# Reading an acidic, hydrophobic strand: a nanobody against a lipoyl-binding domain

An isoleucine sits at the heart of this site, on a target strand where acidic residues precede it and a phenylalanine follows close behind. A binder must therefore satisfy greasy and negatively charged surface within a short stretch. The target is a lipoyl-binding domain-containing protein from Planctomycetota, and the binder is a nanobody, a single antibody domain that reads its target mainly through three loops, CDR1, CDR2 and CDR3. None of these proteins was made or tested: the structures and the binding effects alike are computed predictions.

Target sequence: MASKERLIGRKSEFMKSRNPVTPVPIVVPDLGLGETPLVLSLWLVPQGSNVLEGDRVVELATNPATVDLLAPVAGECVRQFVDEDTIVFPGMVVAEILPEDVQK

Starting nanobody sequence: EVQLVESGGGLVQPGGSLRLSCTASGMTFSRYAMGWYRQAPGNQRELAATISGRGNTHYADSVKGRFTISRDKNTVYLQMNSLKPEDTAVYYCHLIRLTVSRKFDEYWGQGTQVTVSS

In silico complex, binder last:
């Protein structure tokens, strides 16, 4: 069975919700795979969609397994910077989530 | 069986230019990405540039602004300008073919030597 690793985005001061709100990036992690390529294989949510913290946002293929990157906060996936079938590298920002306003 | 055929390497003076090309054969109905990696003597193979089937590009910091990757169907090109002695390496064409099982097959060319020397 191919293993999936889920990565929780950083909890940040944005979770304490004040005005204004700054987008939270989804970043390709360093999985310690050496020279094994990572490929952005599938967007699991469309740009503009609302997500909950921990929702699967994008799948990376690592051969022989896949890794899902998760929404680090609830909000709107306002940008997706990288198309499917693109080789990606650790540190690359692939999307941004605009956190929902939790003050109310 | 995917096969990669590289060409365009050679000897060039610092500040010169070369254009590498790599043609992938045996490709039908495939999701894929292509790129160029390089390996200098005594070093690990490292990225130079990649391009997706949809034209998304990525460059190593050491070559940004000097190298341009492009593609036409199953052929990928690397235009290398303002070459420096540290660009001396064997350049390998690289292809990843994504499969329906969420895996990929990886293919490498045999390499073409680029030497930048006065």
């Amino acid at each position: 069975m191919a293993s999936k690793e889920r990565l929780i985005g950083r909890k940040s001061e944005f979770m304490k919700s004040r005005n204004p709100v700054t987008p939270v990036p989804i970043v390709v992690p360093d999985l310690g795979l050496g020279e094994t390529p990572l490929v952005l294989s599938l967007w699991l949510v469309p740009q503009g969609s609302n997500v909950l913290e921990g929702d699967r946002v994008v799948e990376l293929a690592t051969n022989p397994a896949t890794v899902d990157l998760l929404a680090p906060v609830a909000g709107e996936c306002v940008r997706q910077f990288v198309d499917e079938d693109t080789i990606v590298f650790p540190g690359m920002v692939v999307a941004e989530i605009l956190p929902e306003d939790v003050q109310k | 069986e995917v096969q990669l055929v590289e060409s365009g390497g050679g000897l060039v003076q610092p500040g010169g230019s070369l254009r590498l090309s790599c043609t992938a054969s045996g490709m039908t109905f495939s999701r894929y990405a292509m790129g160029w990696y390089r390996q200098a003597p005594g070093n690990q193979r490292e990225l130079a540039a990649t391009i997706s089937g949809r034209g998304n590009t990525h460059y190593a910091d050491s070559v940004k602004g000097r190298f341009t990757i492009s593609r036409d169907k199953n052929t990928v090109y690397l235009q290398m300008n303002s070459l420096k002695p540290e660009d001396t390496a064997v350049y390998y064409c690289h292809l990843i073919r994504l499969t329906v099982s969420r895996k990929f097959d990886e293919y490498w060319g045999q390499g073409t030597q680029v030497t930048v020397s006065s």

Residues are numbered sequentially along each chain, not by an antibody numbering scheme. The isoleucine is the target's Ile87. Around it lie Asp83, Asp85, Thr86 and Phe89, with Pro37, Val39, Glu59 and Asn63 on neighboring segments. In the starting model, the nanobody's CDR1 and CDR2 covered the stretch from Asp83 to Met92, while CDR3 lay across Pro37, Val39 and the residues around Glu59. Each mutant below was compared with the best design so far.

## 1. Ile96Asn and Leu98Gln

The first mutant carried two CDR3 mutations, Ile96Asn and Leu98Gln. It was predicted to bind far worse, and the starting design stayed the best. Ile96 had packed against the target's Pro37, Val39 and Ile87, and Leu98 against Val39, Ser41 and Asp85. The mutant's own placement could not be modelled reliably, so its new contacts are unknown. A likely reason is that two polar side chains replaced two hydrophobic ones facing a largely hydrophobic patch.

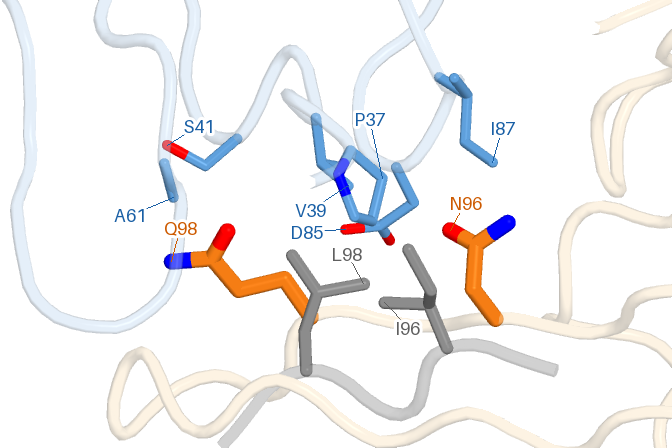
Close-up of Ile96Asn and Leu98Gln, with the old side chains in gray, the new ones in orange and the target's Pro37, Val39, Ser41, Ala61, Asp85 and Ile87 in blue. Dashes in these pictures mark polar contacts in a single prediction; a bond that most other predictions lack is treated as absent in the text.

## 2. Ala33Arg and His94Leu

The next mutant joined Ala33Arg in CDR1 to His94Leu in CDR3. It was expected to be a weaker binder, and the best design so far was unchanged. Ala33 had rested on the target's Ile87, while His94 had only grazed Pro37 and Ile87. Again the model settled on no dependable arrangement. Arginine is much larger than alanine and charged, which probably suits a place against Ile87 poorly, though the two mutations were not separated.

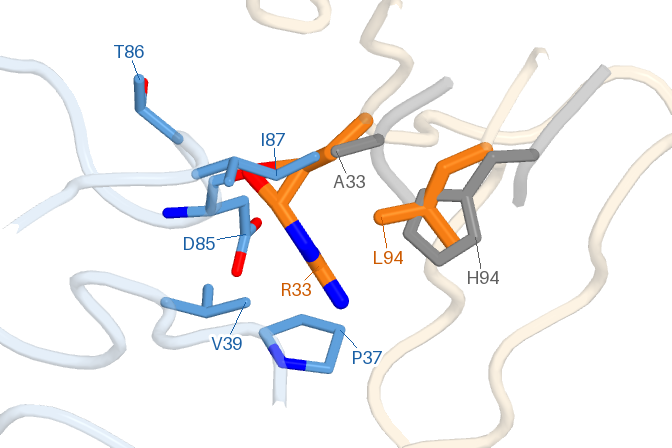
Close-up of Ala33Arg and His94Leu with the target's Pro37, Val39, Asp85, Thr86 and Ile87.

## 3. Asn56Gln, His58Asn and Ile96Leu

This mutant combined Asn56Gln and His58Asn in CDR2 with Ile96Leu in CDR3. It outperformed the starting design in silico by a wide margin and became the best design so far.

Asn56 had hydrogen-bonded to the backbone of the target's Asp83 and to Thr86. Gln56 bonded to the backbone of both Phe81 and Asp83, and also packed against Val82, Asp83 and Thr86. His58 had packed on Phe89 and Met92; Asn58 kept Met92 and gained a hydrogen bond to the backbone of Ile87. Leu96 held the same three hydrophobic neighbors as Ile96. The added backbone hydrogen bonds may account for part of the gain, but the three mutations arrived together and cannot be ranked.

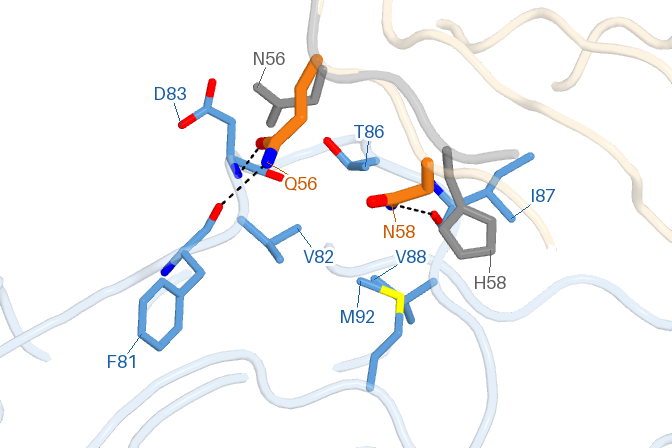
Close-up of Asn56Gln and His58Asn with the target's Phe81, Val82, Asp83, Thr86, Ile87, Val88 and Met92.

## 4. Leu98Ile and Glu106Gln

Two CDR3 mutations, Leu98Ile and Glu106Gln, were added to that design. The mutant was predicted to bind more tightly and replaced it as the best design so far. Leu98 had touched the target's Val39 and Asp85, whereas Ile98 kept only Asp85. Residue 106 packed on Pro37 both before and after. Elsewhere, Asn58 and Ala60 now reached Phe89, while Arg31 no longer bonded to the backbone of Ser41. Losing a negative charge at position 106 may have helped beside a target rich in acidic residues, but the contacts do not settle which mutation mattered.

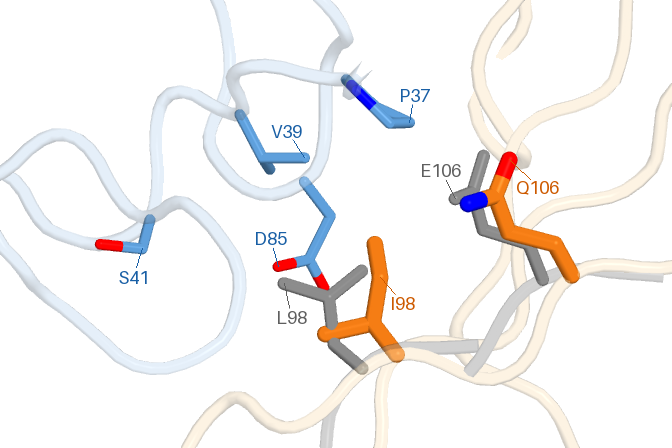
Close-up of Leu98Ile and Glu106Gln with the target's Pro37, Val39, Ser41 and Asp85.

## 5. Ala33Pro, Gly53Ser and Arg54Lys

Here Ala33Pro in CDR1 was combined with Gly53Ser and Arg54Lys in CDR2. The mutant was predicted to bind more weakly, so the best design so far stood. Pro33 still packed on the target's Ile87, and residue 53 had no lasting contact in either form. Arg54 had formed a salt bridge with Asp83; Lys54 only packed against it. The salt bridge between Arg31 and Asp85 also disappeared. Weaker charge pairing is a plausible cause, though no single mutation can be blamed.

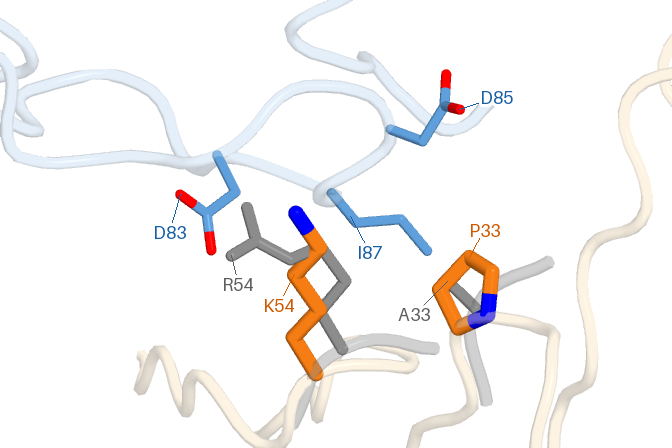
Close-up of Ala33Pro and Arg54Lys with the target's Asp83, Asp85 and Ile87.

## 6. Ser52Asn and Phe104Thr

This mutant paired Ser52Asn in CDR2 with Phe104Thr in CDR3. In silico it underperformed badly, and the best design so far was kept. Ser52 had packed on the target's Thr86. Phe104 had lain against Val39, Ala61, Thr62 and Asn63, a broad set of neighbors for one side chain. No reliable pose emerged for the mutant. Threonine is much smaller than phenylalanine and has no aromatic ring, so it probably could not fill the same space.

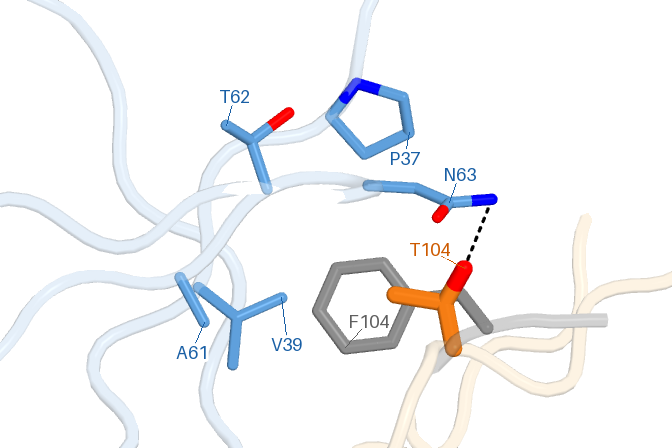
Close-up of Phe104Thr with the target's Pro37, Val39, Ala61, Thr62 and Asn63.

## 7. Thr28Ile and Gly53Ser

Thr28Ile in CDR1 was tried with Gly53Ser in CDR2. The pair was predicted to weaken binding, and the best design so far remained in place. Neither position had a steady contact with the target before or after. The changes lay elsewhere: Arg31 lost its salt bridge with the target's Asp85, while Arg54 packed on Asp83 and Ile98 on Val39. These shifts do not clearly explain the result.

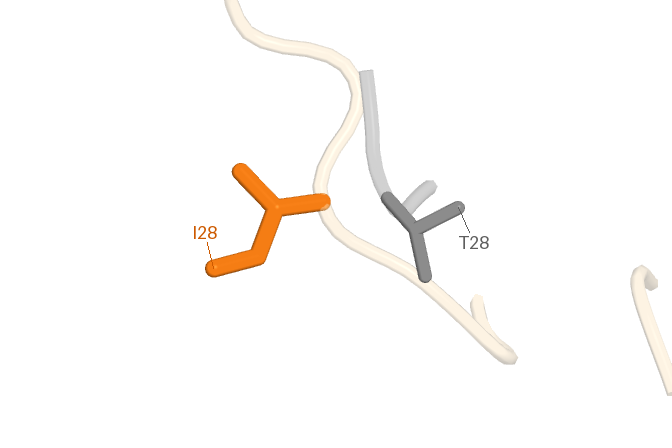
Close-up of Thr28Ile, with no target residue close enough to be drawn.

## 8. Ser52Arg and Gln56Phe

Both mutations, Ser52Arg and Gln56Phe, fell in CDR2. This mutant was expected to be a much weaker binder, leaving the best design so far as it was. Ser52 had packed on the target's Thr86, and Gln56 had bonded to the backbone of Phe81 and Asp83 while touching Val82 and Thr86. The mutant's pose was too uncertain to read. Phenylalanine's side chain cannot form the hydrogen bonds that glutamine made, which probably contributed.

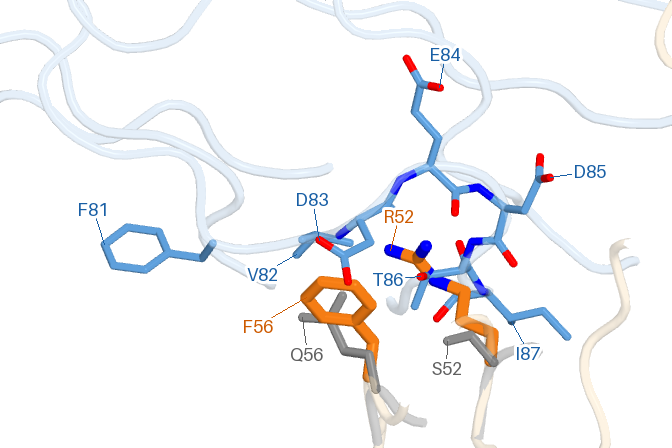
Close-up of Ser52Arg and Gln56Phe with the target's Phe81, Val82, Asp83, Glu84, Asp85, Thr86 and Ile87.

## 9. Thr50Val, Tyr59Lys and Phe104Tyr

Thr50Val and Tyr59Lys, at the two ends of CDR2, were joined to Phe104Tyr in CDR3. The mutant was predicted to bind worse, and the best design so far did not change. Val50 still packed on the target's Ile87, and residue 59 only brushed Phe89 in either form. Tyr104 even gained a hydrogen bond to the backbone of Pro37, but its contact with Ala61 disappeared. Elsewhere, Arg102 lost its salt bridge with Glu59 and Ala60 its contact with Phe89. The lost charge pair may have outweighed the new hydrogen bond.

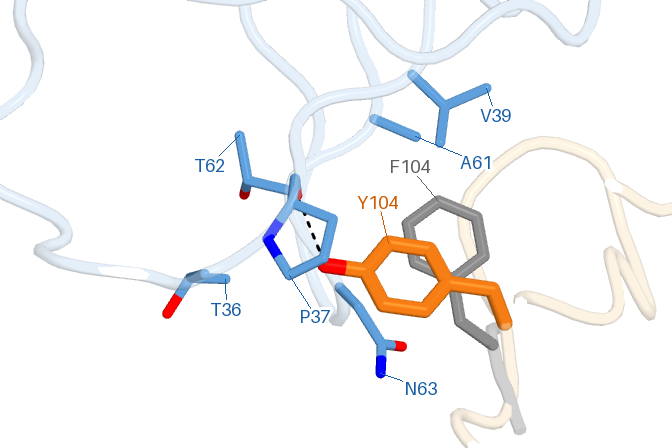
Close-up of Phe104Tyr with the target's Thr36, Pro37, Val39, Ala61, Thr62 and Asn63.

## 10. Ala33Pro, Val100Pro and Lys103Ser

Ala33Pro returned, this time with Val100Pro and Lys103Ser in CDR3. Predicted binding was about the same, so the best design so far was retained. Pro33 packed on the target's Ile87 as Ala33 had. Residue 100 made no steady contact, and residue 103 stayed at the margin near Asn63. Arg31 again lost its salt bridge with Asp85, while Arg54 packed on Asp83 and Ile98 on Val39. Those same shifts accompanied a weaker prediction in mutant 7, so they are a poor guide on their own.

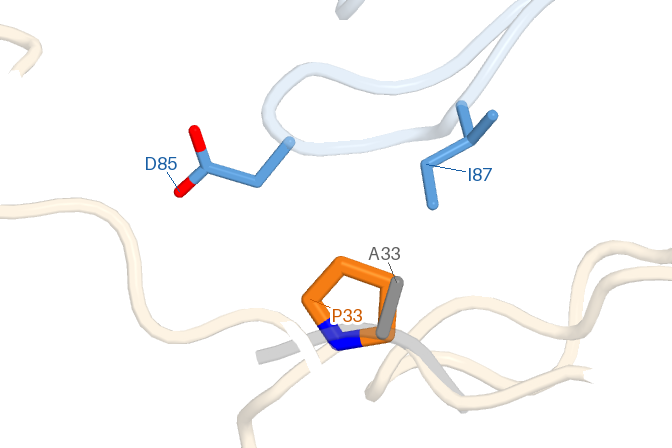
Close-up of Ala33Pro with the target's Asp85 and Ile87.

## 11. Ala33Val and Ser52Arg

This mutant placed Ala33Val in CDR1 beside Ser52Arg in CDR2. It was predicted to bind far more weakly, and the best design so far held. Ala33 had packed on the target's Ile87 and Ser52 on Thr86. What replaced those contacts is unclear, because the model was not confident of the mutant's position. Both new side chains are larger than the old ones, so crowding is a reasonable suspicion, especially from arginine in place of serine.

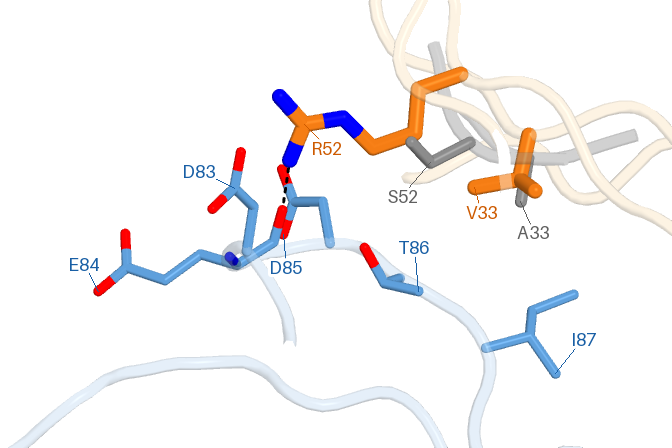
Close-up of Ala33Val and Ser52Arg with the target's Asp83, Glu84, Asp85, Thr86 and Ile87.

## 12. Gln56Ser and Gln106Val

Gln56Ser in CDR2 was combined with Gln106Val in CDR3. The mutant fell far behind the best design so far in predicted binding and was not adopted. Ser56 bonded to the side chain of the target's Asp83, but the hydrogen bonds to the backbone of Phe81 and Asp83 were gone, along with the packing on Val82 and Thr86. Val106 kept Pro37 and added Ile87. Serine is shorter than glutamine, which probably explains its reduced reach. Thr50 also lost Ile87, and Arg45 its salt bridge with Glu35.

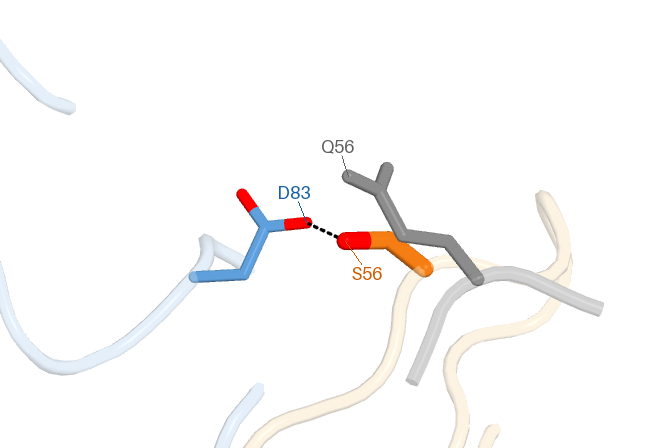
Close-up of Gln56Ser with the target's Asp83.

## 13. Ala33Pro, Arg54Ile and Tyr59Val

Ala33Pro appeared once more, now with Arg54Ile and Tyr59Val in CDR2. The prediction was for much weaker binding, and the best design so far stayed. Pro33 held the target's Ile87, and residue 59 remained at the edge of Phe89. Ile54 still packed on Asp83, but the salt bridge made by Arg54 was lost, as was the one between Arg31 and Asp85. An uncharged side chain cannot pair with an aspartate, a likely part of the cause.

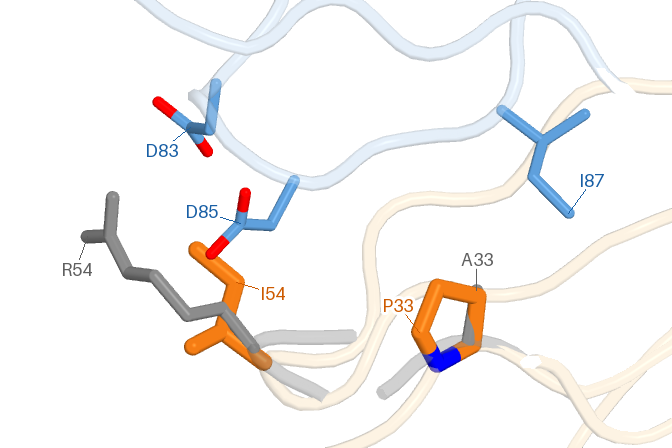
Close-up of Ala33Pro and Arg54Ile with the target's Asp83, Asp85 and Ile87.

## 14. Thr50His, Leu96Lys and Lys103Arg

Thr50His in CDR2 joined Leu96Lys and Lys103Arg in CDR3. This mutant was predicted to bind far worse, and the best design so far was left alone. Thr50 had packed on the target's Ile87, Leu96 on Pro37 and Ile87, and Lys103 had hardly met Asn63. The mutant's contacts could not be assigned with confidence. Setting a charged lysine where leucine had met proline and isoleucine was probably costly.

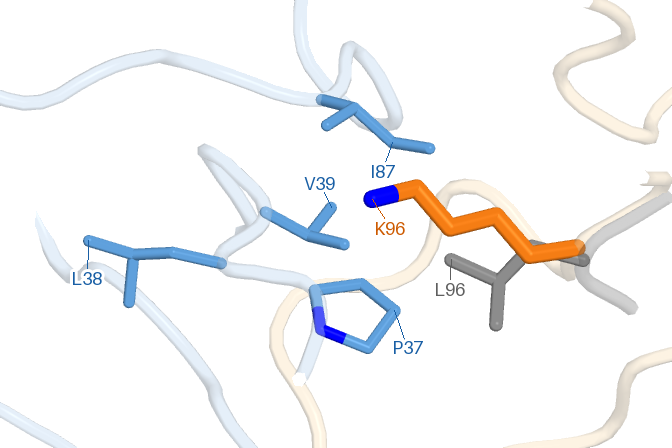
Close-up of Leu96Lys with the target's Pro37, Leu38, Val39 and Ile87.

## 15. Asn58Ile, Tyr59His and Arg102Lys

Asn58Ile and Tyr59His in CDR2 came with Arg102Lys in CDR3. The mutant was predicted to bind about as well as the best design so far, which was kept. Ile58 gave up the hydrogen bond to the backbone of the target's Ile87, but packed on Thr86, Phe89 and Met92. His59 touched Phe89 only lightly, as Tyr59 had. Lys102 preserved the salt bridge with Glu59, as expected of another positively charged residue. Gains near Glu35 and losses at Asp85 and Ile87 accompanied these changes.

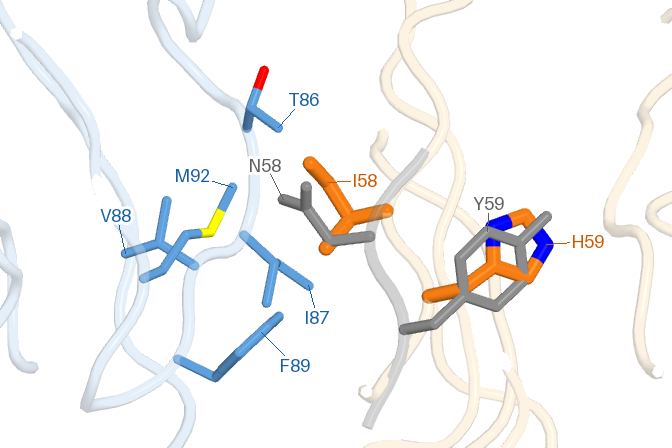
Close-up of Asn58Ile and Tyr59His with the target's Thr86, Ile87, Val88, Phe89 and Met92.

## 16. Arg31Asn and Ile98Tyr

Arg31Asn in CDR1 was paired with Ile98Tyr in CDR3. In silico the mutant underperformed by a large margin, and the best design so far was unchanged. Arg31 had formed a salt bridge with the target's Asp85; Asn31 made a hydrogen bond to it instead. Tyr98 packed on Val39 and Asp85 and bonded to the backbone of Asp85, more contacts than Ile98 had made. Ala33, however, lost Ile87. Replacing a charge pair with a neutral hydrogen bond may have hurt, but the listed contacts do not fully explain so large a drop.

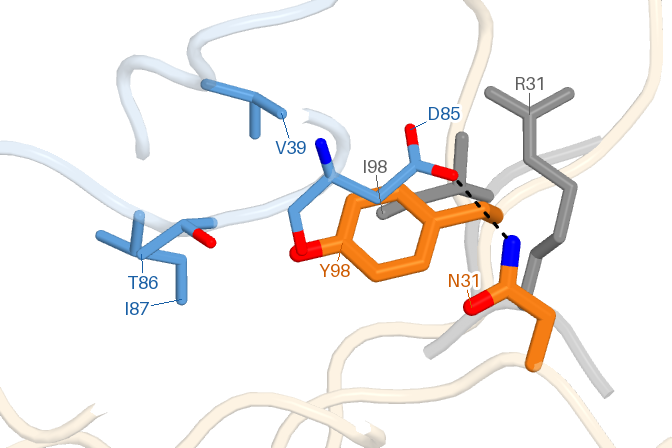
Close-up of Arg31Asn and Ile98Tyr with the target's Val39, Asp85, Thr86 and Ile87.

## 17. Asn58Leu and Leu96Val

Asn58Leu in CDR2 was tested with Leu96Val in CDR3. It was expected to be a far weaker binder, so the best design so far carried on. Leu58 packed on the target's Thr86 and Met92, losing Phe89 and the hydrogen bond to the backbone of Ile87. Val96 kept Ile87 but no longer touched Pro37. Valine is smaller than leucine, which may explain that lost contact. His94 and Ile98 picked up Pro37 and Val39, evidently without making up the difference.

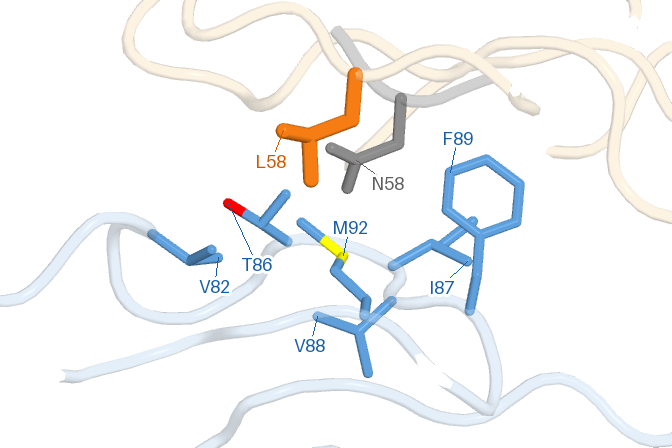
Close-up of Asn58Leu with the target's Val82, Thr86, Ile87, Val88, Phe89 and Met92.

## 18. Tyr32Arg and Leu96Ile

Tyr32Arg in CDR1 was combined with Leu96Ile in CDR3. The mutant was predicted to bind much more weakly, and the best design so far was not replaced. Tyr32 had lightly touched the target's Asp85, while Arg32 had no steady contact at all. Ile96 kept Ile87 but lost Pro37, which His94 now met instead. These are modest changes for such a large predicted loss, and the contacts leave it largely unexplained.

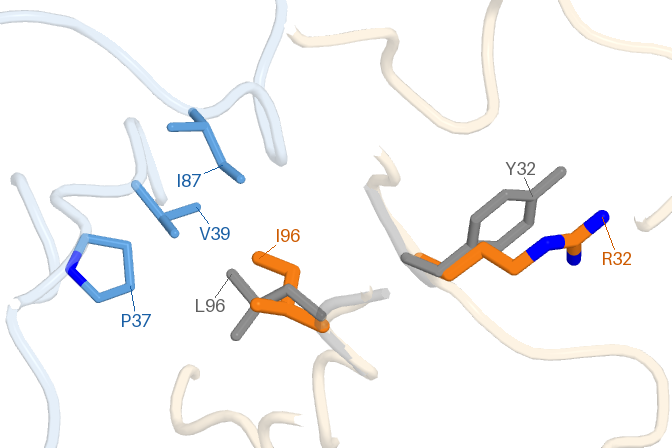
Close-up of Tyr32Arg and Leu96Ile with the target's Pro37, Val39 and Ile87.

## The final design

The overall best was mutant 4, which carried Asn56Gln, His58Asn, Ile96Leu, Leu98Ile and Glu106Gln. It was predicted to bind far more tightly than the starting design, with moderate confidence in its modelled interface.

Final nanobody sequence: EVQLVESGGGLVQPGGSLRLSCTASGMTFSRYAMGWYRQAPGNQRELAATISGRGQTNYADSVKGRFTISRDKNTVYLQMNSLKPEDTAVYYCHLLRITVSRKFDQYWGQGTQVTVSS

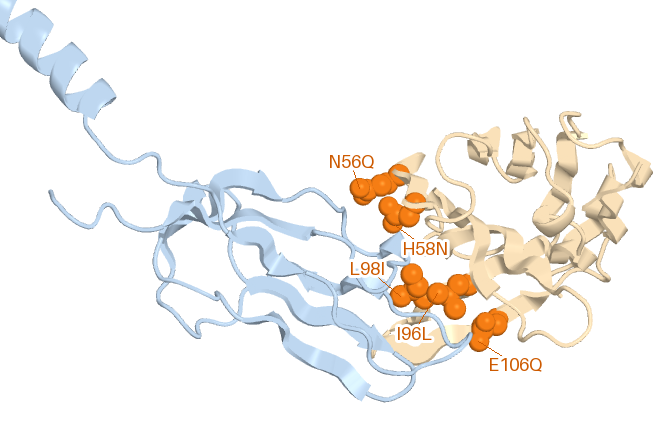
The whole final complex, with the target in pale blue, the binder in pale orange and the side chains that differ from the start as orange spheres.

## What this target wants from a binder

The predictions favored a hydrophobic CDR3 core. Position 96 did best as leucine, touching Pro37 and Ile87; asparagine, lysine, valine and isoleucine all appeared in much weaker mutants, always with other mutations. Isoleucine had served at 98, and phenylalanine at 104, where threonine and even tyrosine came with losses.

In CDR2, glutamine at 56 suited the exposed backbone of Phe81 and Asp83, while serine and phenylalanine did not appear to. Small serine at 52 is worth keeping, since every mutant that changed it fell far behind. Position 58 was more forgiving: asparagine worked, and isoleucine was tolerated in one combination.

The acidic residues favored positive partners: Arg31 for Asp85, Arg54 for Asp83, and arginine or lysine at 102 for Glu59. Position 33 should stay compact; proline kept the contact with Ile87, but its mutants ranged from equal to far worse.

The things to avoid are polar or charged side chains in the CDR3 core, bulk at 52, and the loss of positive charge at 54. Most of these mutations were tested in company, so each lesson is a predicted tendency, not a proven rule.